# Editing an antibody against an HPr family protein

The target is an HPr family phosphocarrier protein from a Eubacteriaceae bacterium, and the binder is an antibody Fv.

Target: MIQQKTRVGVEGGLHGKVASALVELASKCKSEIHIQKEHATINAKSIIGVMILNVKEGDEVLVQIDGIDEAKAMSSILSLLSGEDEVN

Starting design: VH: QVQLQQPGAELVKPGTSMKLSCKASGYDFTFYPMHWVKQRPGQGLEWIGMINPILDNAKYNENFKSKATLTVDKSSSTAYMQFSSLTSEDSAVYYCVRLGIDYDGGGPLKYYWGQGTTLTVSS VL: DIVLTQSPASLAVSLGQRATISCRASESSKDYGDYSFHWYQQKPGQPPKLLIFRTSNRASGIPVRFSGSGSRTDFTLTINPVEADDVATYYCHQRLKRLNTFGSGTKLEIK

Folding the sequences together gives this model.
């Protein structure tokens, strides 16, 4: 299991097309993927969960990934969320 | 092995449109953006733009917005760059590049370059 | 505009000597976490090859005689000692504000 905080850099946050892309990307991974904002944690493979979390551009989230492909999954999830293809 | 396959050369007439291809293999095409870079003979490198396959959206260097359109075909893991109207100034080598993100922070960045397509625009 | 000023345009160095290539950025990437400043080697007919990433980290398989340094807006690639295989053109690259900018290149020759 690995965890990483990131500030959401995508325009419009985790809504609409970005939310759908996140769910599609997460669903291709074998690992369990969760996103936490404040005290709420949701399954990144659930469009309803992602929408309910109400993540906006500039929000800080905790990404939690557990499974055989967790490192690769983390790299791709952070790339999508940060709005950059290179992260620190 | 990550590979980006590009045609070696293309010869086209001015004023036409042309679509260059970059076929990716060895990784999940939807996990990483694809970048395009121009290099005229004896000149430096110019970044054209990038497209994120999972979002199917592109971002462009301002100097190329009216010249190039970036698209992807997820089913064939292929990225495309289409020219709107070719001139002799478009004669160059065009590279596709996959930039990687290293999550662990301690490993090297993974940059994979295609071999480039030499585009010649000649009457 | 984000601009990279690379110098010199060409450099002739004797085998076994030190080559130093400079690149100055118009904006610092430090304000966005890490210095996204990279160095490439390109030989004729080949795509660019990554040498140094994030200022001073050698890419896989790059010999220790290549080193990178710098901070904020001033960055340096050092080749010491220079070998015959190092004849190439070298480019700096900055990723900043989701844009990618390359330097104009430095052609290294053996004298």
């Amino acid at each position: 299991m690995i965890q990483q905080k990131t500030r959401v850099g995508v325009e419009g946050g985790l809504h609409g097309k970005v939310a759908s892309a996140l769910v599609e990307l997460a669903s291709k991974c074998k690992s369990e993927i969760h996103i936490q904002k404040e005290h709420a944690t949701i399954n990144a493979k659930s469009i309803i969960g992602v929408m309910i979390l109400n993540v906006k551009e500039g929000d800080e989230v905790l990404v939690q990934i557990d499974g055989i492909d967790e490192a690769k999954a983390m790299s791709s999830i952070l790339s999508l969320l940060s709005g950059e293809d290179e992260v620190n | 092995q990550v590979q980006l396959q590009q045609p070696g050369a293309e010869l086209v007439k001015p004023g036409t449109s042309m679509k260059l291809s970059c076929k990716a293999s060895g990784y999940d095409f939807t996990f990483y953006p694809m970048h395009w870079v121009k290099q005229r003979p004896g000149q430096g490198l110019e970044w054209i733009g990038m497209i994120n396959p999972i979002l199917d959206n592109a971002k462009y260097n301002e100097n190329f917005k009216s010249k190039a359109t970036l698209t992807v075909d997820k089913s064939s893991s292929t990225a495309y760059m289409q020219f709107s109207s070719l001139t002799s100034e478009d004669s160059a080598v065009y590279y596709c590049v996959r930039l990687g993100i290293d999550y662990d922070g301690g490993g090297p960045l993974k940059y994979y370059w295609g071999q480039g397509t030499t585009l010649t625009v000649s009457s | 505009d984000i601009v990279l000023t690379q110098s010199p345009a060409s450099l002739a160095v004797s085998l076994g000597q030190r080559a130093t290539i400079s690149c100055r950025a118009s904006e610092s990437s430090k304000d966005y976490g890490d210095y996204s400043f990279h160095w490439y080697q390109q030989k004729p007919g080949q795509p660019p090859k990554l040498l140094i990433f994030r200022t001073s980290n050698r890419a896989s398989g790059i010999p220790v005689r290549f080193s990178g340094s710098g901070s904020r807006t001033d960055f340096t690639l050092t080749i010491n000692p220079v070998e015959a295989d190092d004849v190439a053109t070298y480019y700096c690259h900055q990723r900043l504000k989701r844009l990618n900018t390359f330097g104009s290149g430095t052609k290294l020759e053996i004298k």

The site spans two helical stretches of the target, around Leu25 and Ser76, and an acidic tail containing Asp85 and Glu86. Residues are numbered sequentially along each chain, not by an antibody scheme. All structures and binding outcomes here were computed, not measured. Each design was compared with the working design, the best so far, whose sequence changed only where stated.

## Design 1

After heavy F31T and Y103F, the predicted interface was far less stable, and no reliable pose emerged. Heavy Phe31 had packed against target Leu25, Lys28, Lys72 and Ser76, a space threonine could hardly fill. Heavy Tyr103 also lost its hydroxyl, so the cause was ambiguous.

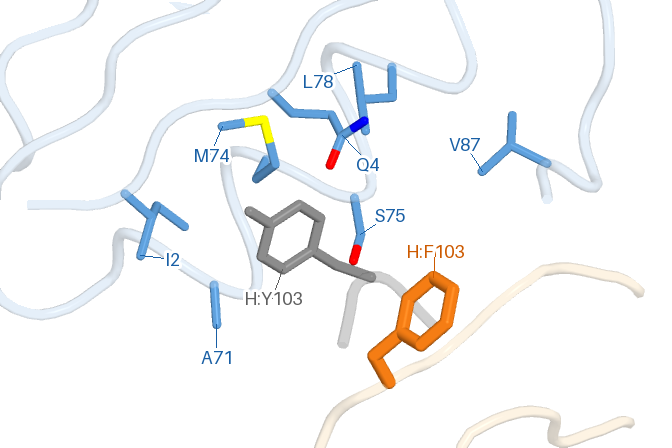
Heavy Y103F overlaid on the earlier pose near target Ile2, Gln4 and Met74, with the old side chain gray, the new orange and target residues blue. Here and below, any dashes link polar atoms that lie close in one sampled model; the text follows the consensus of the predictions, so the two can differ.

## Design 2

Heavy D28S and G100Q were evaluated together, and the prediction was unfavorable. The pose became uncertain. Serine could not keep heavy Asp28's salt bridge to target Lys28, while replacing heavy Gly100, which had no steady contact, may have constrained CDR-H3.

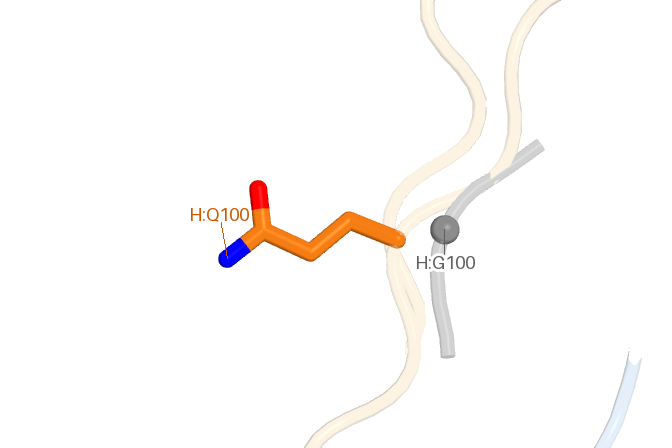
Heavy G100Q, with no target residue close enough to draw.

## Design 3

Heavy L55E and D102L, against the working design, were predicted to bind far more weakly, with no clear placement. Heavy Leu55 had nestled against target Val18, Ala21 and Leu80, a nonpolar patch probably ill-suited to a charge. Heavy Asp102 had only grazed target Ser75.

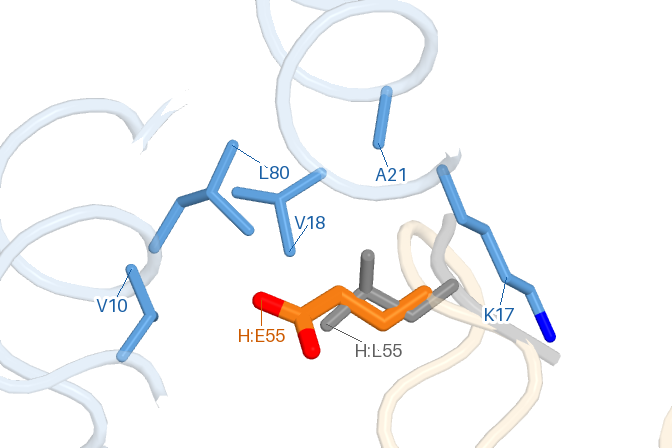
Heavy L55E overlaid on the earlier pose near target Val18, Ala21 and Leu80.

## Design 4

When heavy Y103F and light R98S were introduced, the modelled complex was about as tight as before. Heavy Phe103 lost tyrosine's hydrogen bond to the target Gln3 backbone but still packed against Ile2, Gln4, Met74 and Leu78. Light Ser98 gave up arginine's bond to target Gly9. Both bonds seemed dispensable, making F31T the likelier cause in design 1.

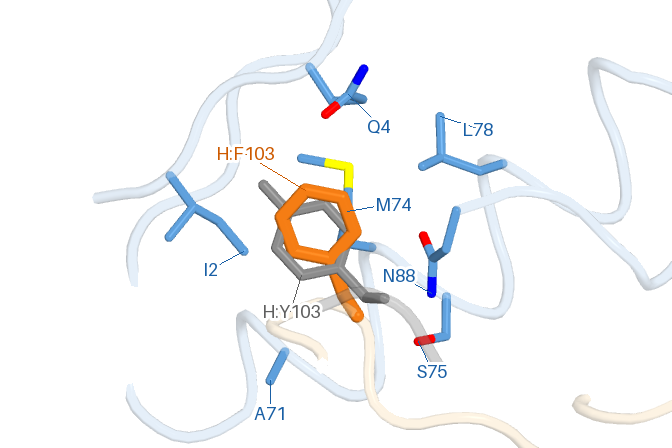
Heavy Y103F among target Ile2, Gln4, Met74 and Leu78.

## Design 5

With heavy I54L and light R98G, estimated affinity was far below the working design's, and the pose was unresolved. Heavy Ile54 had rested on target Ala21, Glu24 and Leu25, where leucine's different branching may have fitted poorly. Glycine may also have loosened CDR-L3.

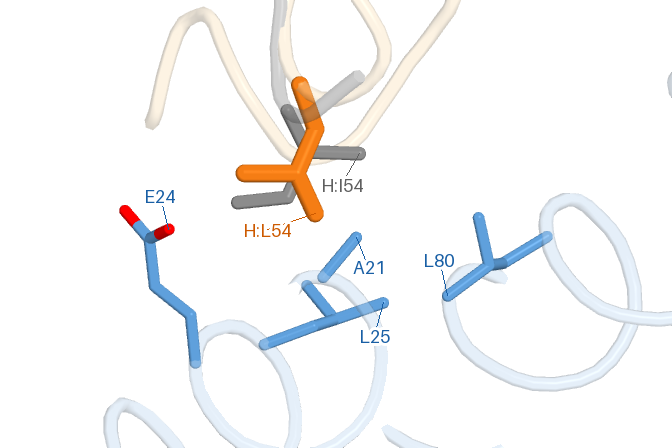
Heavy I54L beside target Ala21, Glu24 and Leu25.

## Design 6

Under heavy I101Y and light R54L, the predicted interface weakened and could not be placed reliably. Heavy Ile101 had lain against target Glu86, with its backbone bonded to Ser75, and a ring may have disturbed that fit. The light edit removed a positive charge near target Glu86.

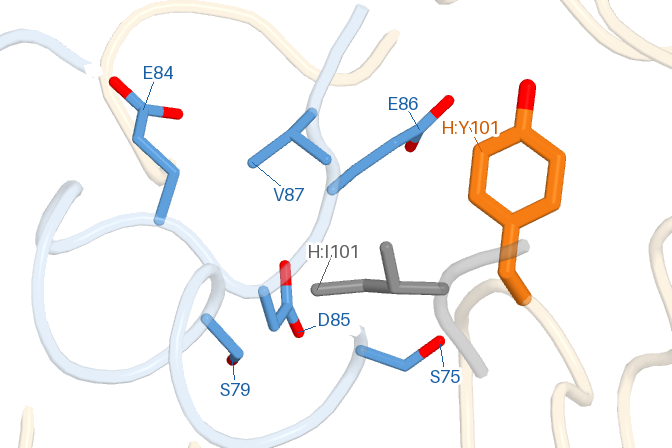
Heavy I101Y overlaid on the earlier pose near target Ser75 and Glu86.

## Design 7

After heavy K59P and light S36L, the modelled interface was less stable. Neither original residue had a steady contact. Light Leu36 now packed on target Glu86 and light Arg95 bonded to the Gly83 backbone, but heavy Leu55 lost its backbone bond to target Lys17. Proline may have distorted CDR-H2.

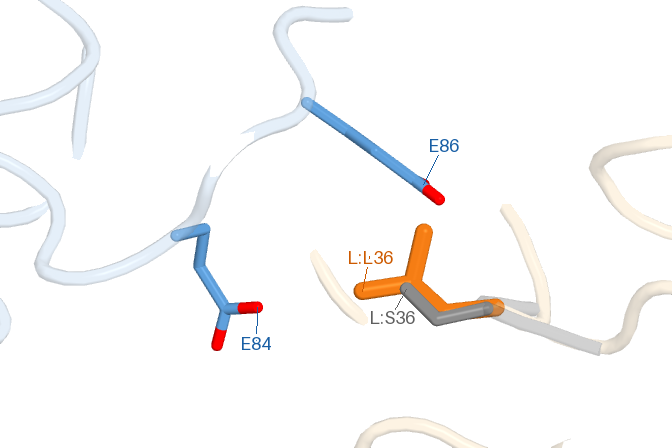
Light S36L near target Glu84 and Glu86, with the old binder overlaid on the new pose.

## Design 8

For heavy F31L and I101V, the computed call was strongly unfavorable, with no dependable pose. Both edits kept nonpolar character but shrank side chains, against target Leu25 and Lys72 in the first case and Glu86 in the second. As with threonine, losing heavy Phe31's broad ring was a plausible cause.

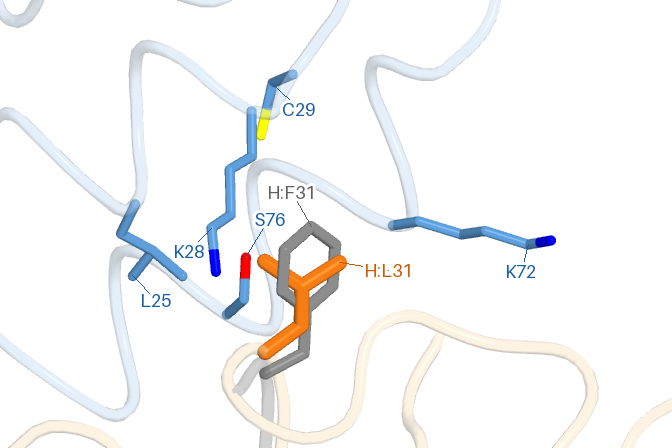
Heavy F31L among target Leu25, Lys28, Lys72 and Ser76.

## Design 9

Compared with the working design, heavy I54S and Y103L gave far weaker predicted binding and an uncertain complex. Serine offered little to cover target Ala21 and Leu25, and leucine lacked the ring that had lain against target Ile2, Met74 and Leu78. Either could have been responsible.

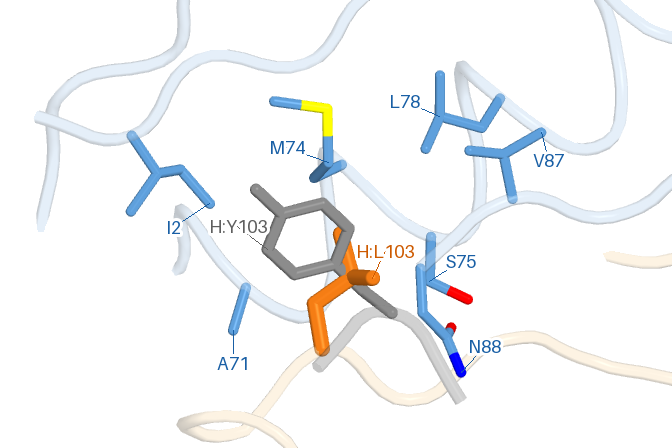
Heavy Y103L near target Ile2, Met74 and Leu78.

## Design 10

When heavy T30I and L55Y were introduced, the predicted complex was much weaker and poorly defined. Isoleucine could not reproduce heavy Thr30's hydrogen bond to target Lys28, and tyrosine was perhaps too bulky for heavy Leu55's place against target Val18 and Ala21.

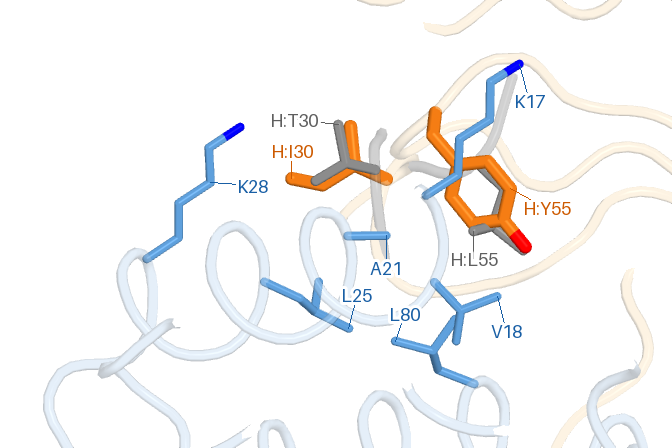
Heavy L55Y and T30I near target Val18, Ala21, Leu25 and Lys28.

## Design 11

The affinity of the heavy L55F and L109G design was estimated to be far lower, and its placement was unclear. Phenylalanine again put a ring where heavy Leu55 had fitted, while glycine removed heavy Leu109's packing on target Glu86.

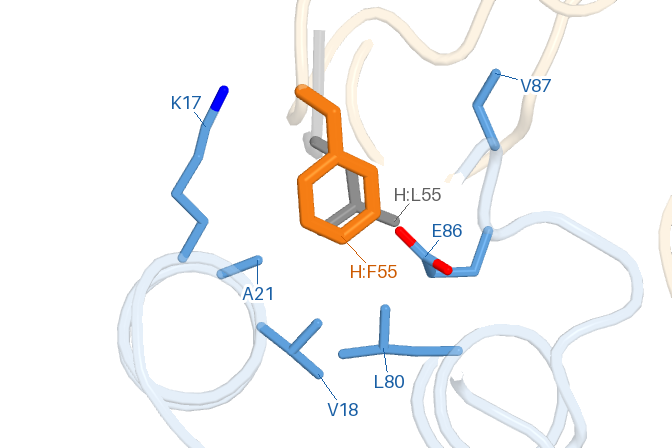
Heavy L55F near target Lys17, Val18, Ala21 and Leu80.

## Design 12

Under heavy L55F and D102F, the computed interface became far weaker, again without a trustworthy pose. Heavy Asp102 had made little contact, so the recurring Leu55 edit was the natural suspect, although it was never tested alone.

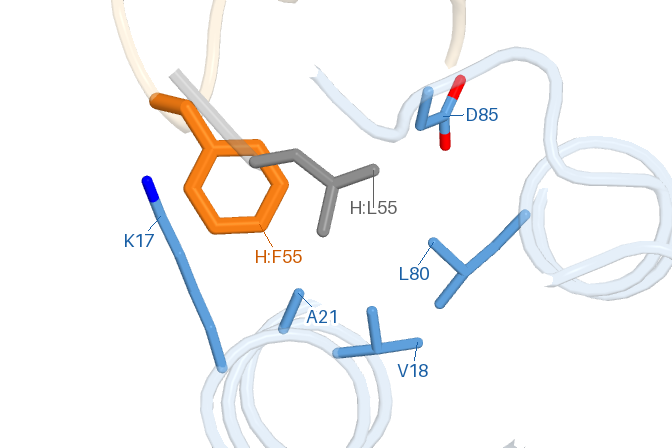
Heavy L55F beside target Val18, Ala21 and Leu80.

## Design 13

After heavy Y32V and Y103N, the interface was predicted to be less stable, and its geometry was uncertain. Heavy Tyr32 had merely brushed target Lys72 and Ser75. Small, polar asparagine probably could not replace heavy Tyr103's packing against target Ile2, Met74 and Leu78.

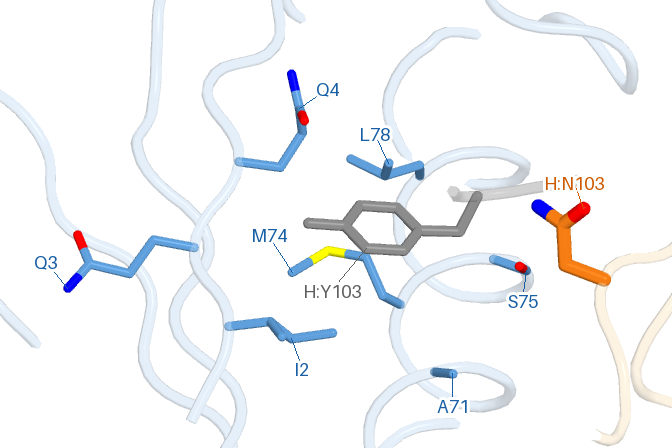
Heavy Y103N overlaid on the earlier pose near target Ile2, Met74 and Leu78.

## Design 14

Heavy L109W and Y111D drew a strongly unfavorable prediction, with no settled pose. Heavy Leu109 had packed on target Glu86, and heavy Tyr111 had skimmed it. Tryptophan may have crowded that glutamate, and aspartate may have repelled it.

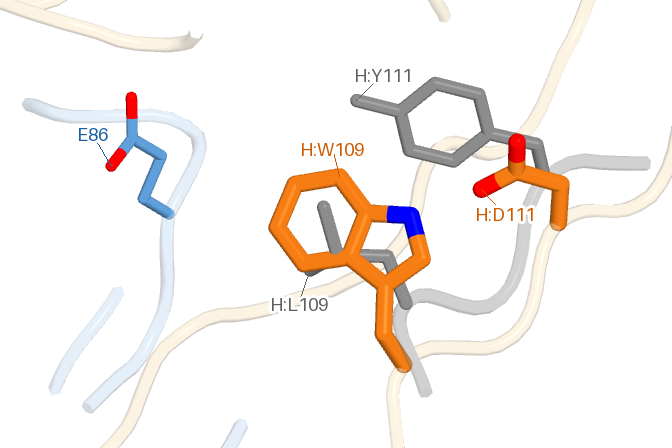
Heavy Y111D and L109W near target Glu86.

## Design 15

Against the working design, heavy L99P and light R95N were predicted to bind far more strongly, and both were carried forward. Light Asn95 hydrogen-bonded to target Asp85 in place of arginine's salt bridge. Heavy position 99 made no steady contact before or after, but proline may have reshaped CDR-H3.

The pose shifted. Heavy Phe31 gained a backbone bond to target Ser76, while heavy Pro33 and Asn52 packed on target Ser79 and Leu80, respectively. Backbone bonds from heavy Leu55 and Ile101 disappeared, as did heavy Tyr103's packing on target Ile2. The reseating probably mattered, but neither edit could be credited alone.

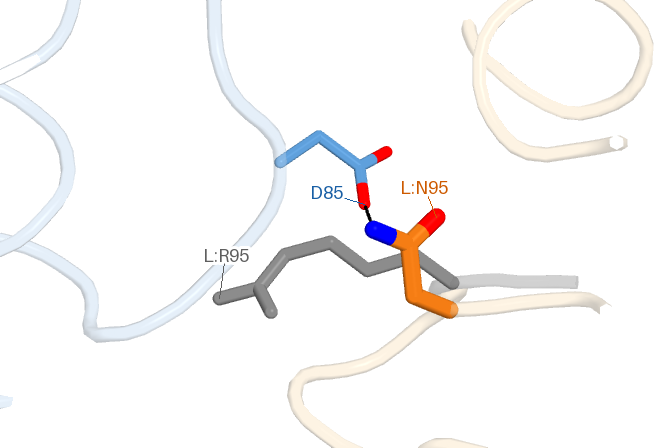
Light R95N beside target Asp85, with the old binder overlaid on the new pose.

## Design 16

When heavy N52W and D102Y were added, the modelled complex was far weaker and lost its defined pose. Heavy Asn52 had bonded to the target Ser79 backbone and packed on Leu80, probably leaving little room for tryptophan. Heavy Asp102 had only grazed target Lys72.

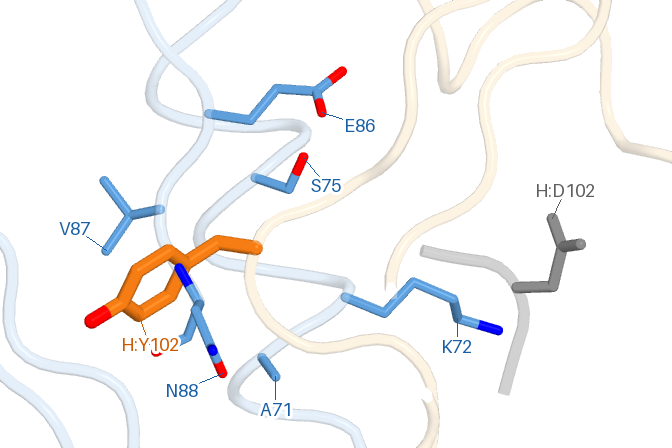
Heavy D102Y overlaid on the earlier pose near target Ala71, Lys72 and Ser75.

## Design 17

With heavy I54L and light S36F, estimated affinity fell far below the working design's, and no convincing pose remained. Leucine again replaced heavy Ile54 against target Ala21, Glu24 and Leu25, strengthening the suspicion that shape mattered there. Phenylalanine also added bulk where light Ser36 had brushed target Asp85.

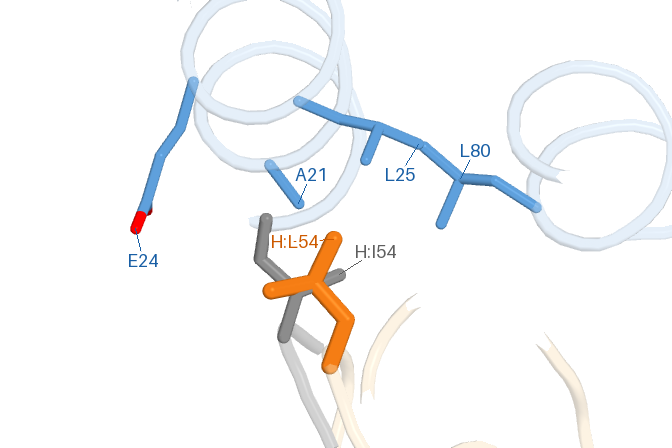
Heavy I54L near target Ala21, Glu24, Leu25 and Leu80.

## Design 18

Under light R98Q and N100R, the predicted interface became stronger, and both edits were kept. Light Gln98 bonded to the target Ser82 backbone instead of arginine's partner, Gly9, which heavy Lys59 took over. Light Arg100, replacing an asparagine without steady contacts, bonded to the target Gly83 backbone and formed a salt bridge with Asp85. That charge pairing plausibly helped, although the edits were not separated.

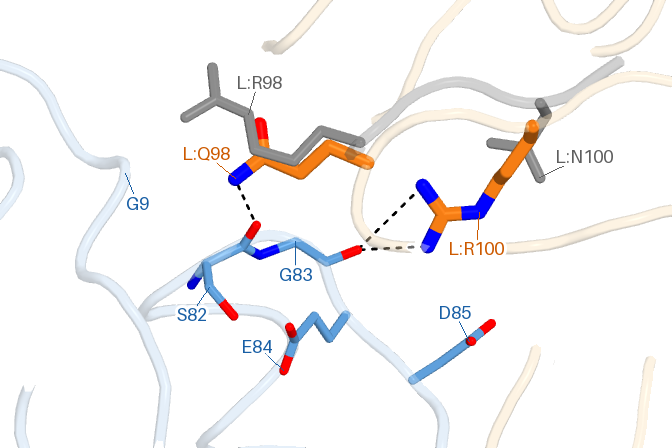
Light R98Q and N100R near target Gly9, Ser82, Gly83 and Asp85.

## The resulting design

Design 18 was the best overall, carrying heavy L99P and light R95N, R98Q and N100R. It was predicted to bind far better than the start, with a confidently modelled interface.

Final design: VH: QVQLQQPGAELVKPGTSMKLSCKASGYDFTFYPMHWVKQRPGQGLEWIGMINPILDNAKYNENFKSKATLTVDKSSSTAYMQFSSLTSEDSAVYYCVRPGIDYDGGGPLKYYWGQGTTLTVSS VL: DIVLTQSPASLAVSLGQRATISCRASESSKDYGDYSFHWYQQKPGQPPKLLIFRTSNRASGIPVRFSGSGSRTDFTLTINPVEADDVATYYCHQNLKQLRTFGSGTKLEIK

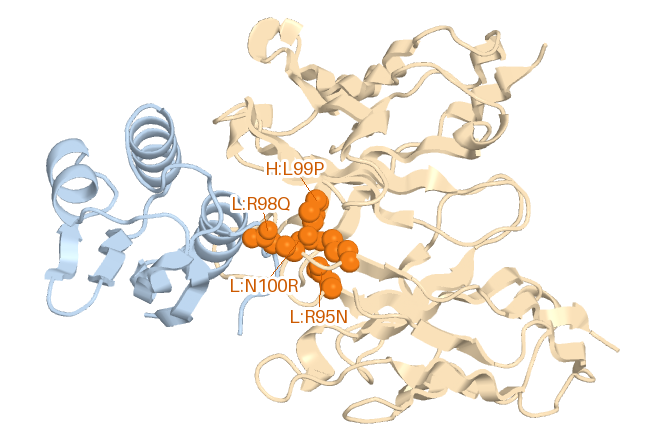
The final complex, with the target pale blue, the binder pale orange and changed side chains as orange spheres.

## What this target wants

On the target's helices, the predictions favored closely fitted nonpolar side chains: aromatic heavy Phe31 against Leu25 and Lys72, beta-branched heavy Ile54 against Leu25, and aliphatic heavy Leu55 against Val18, Ala21 and Leu80. Compact heavy Asn52 reached the target Ser79 backbone. Heavy Asp28 and Thr30 supplied polar partners for target Lys28, as heavy Asp104 did for Lys30 and Lys72.

Along the acidic tail, they favored hydrogen-bond donors and well-placed positive charges. Light Asn95 and Arg100 met target Asp85, light Lys97 met Glu84, light Arg54 met Glu86, and light Gln98 bonded to the Ser82 backbone. Heavy Pro99 accompanied the favored pose without steadily touching the target.

The predictions argued against shrinking heavy Phe31, replacing heavy Ile54 even with leucine, putting rings or charge at heavy 55, enlarging heavy Asn52, and adding negative charge near target Glu86. Because every edit came paired with another, these preferences remained inferences.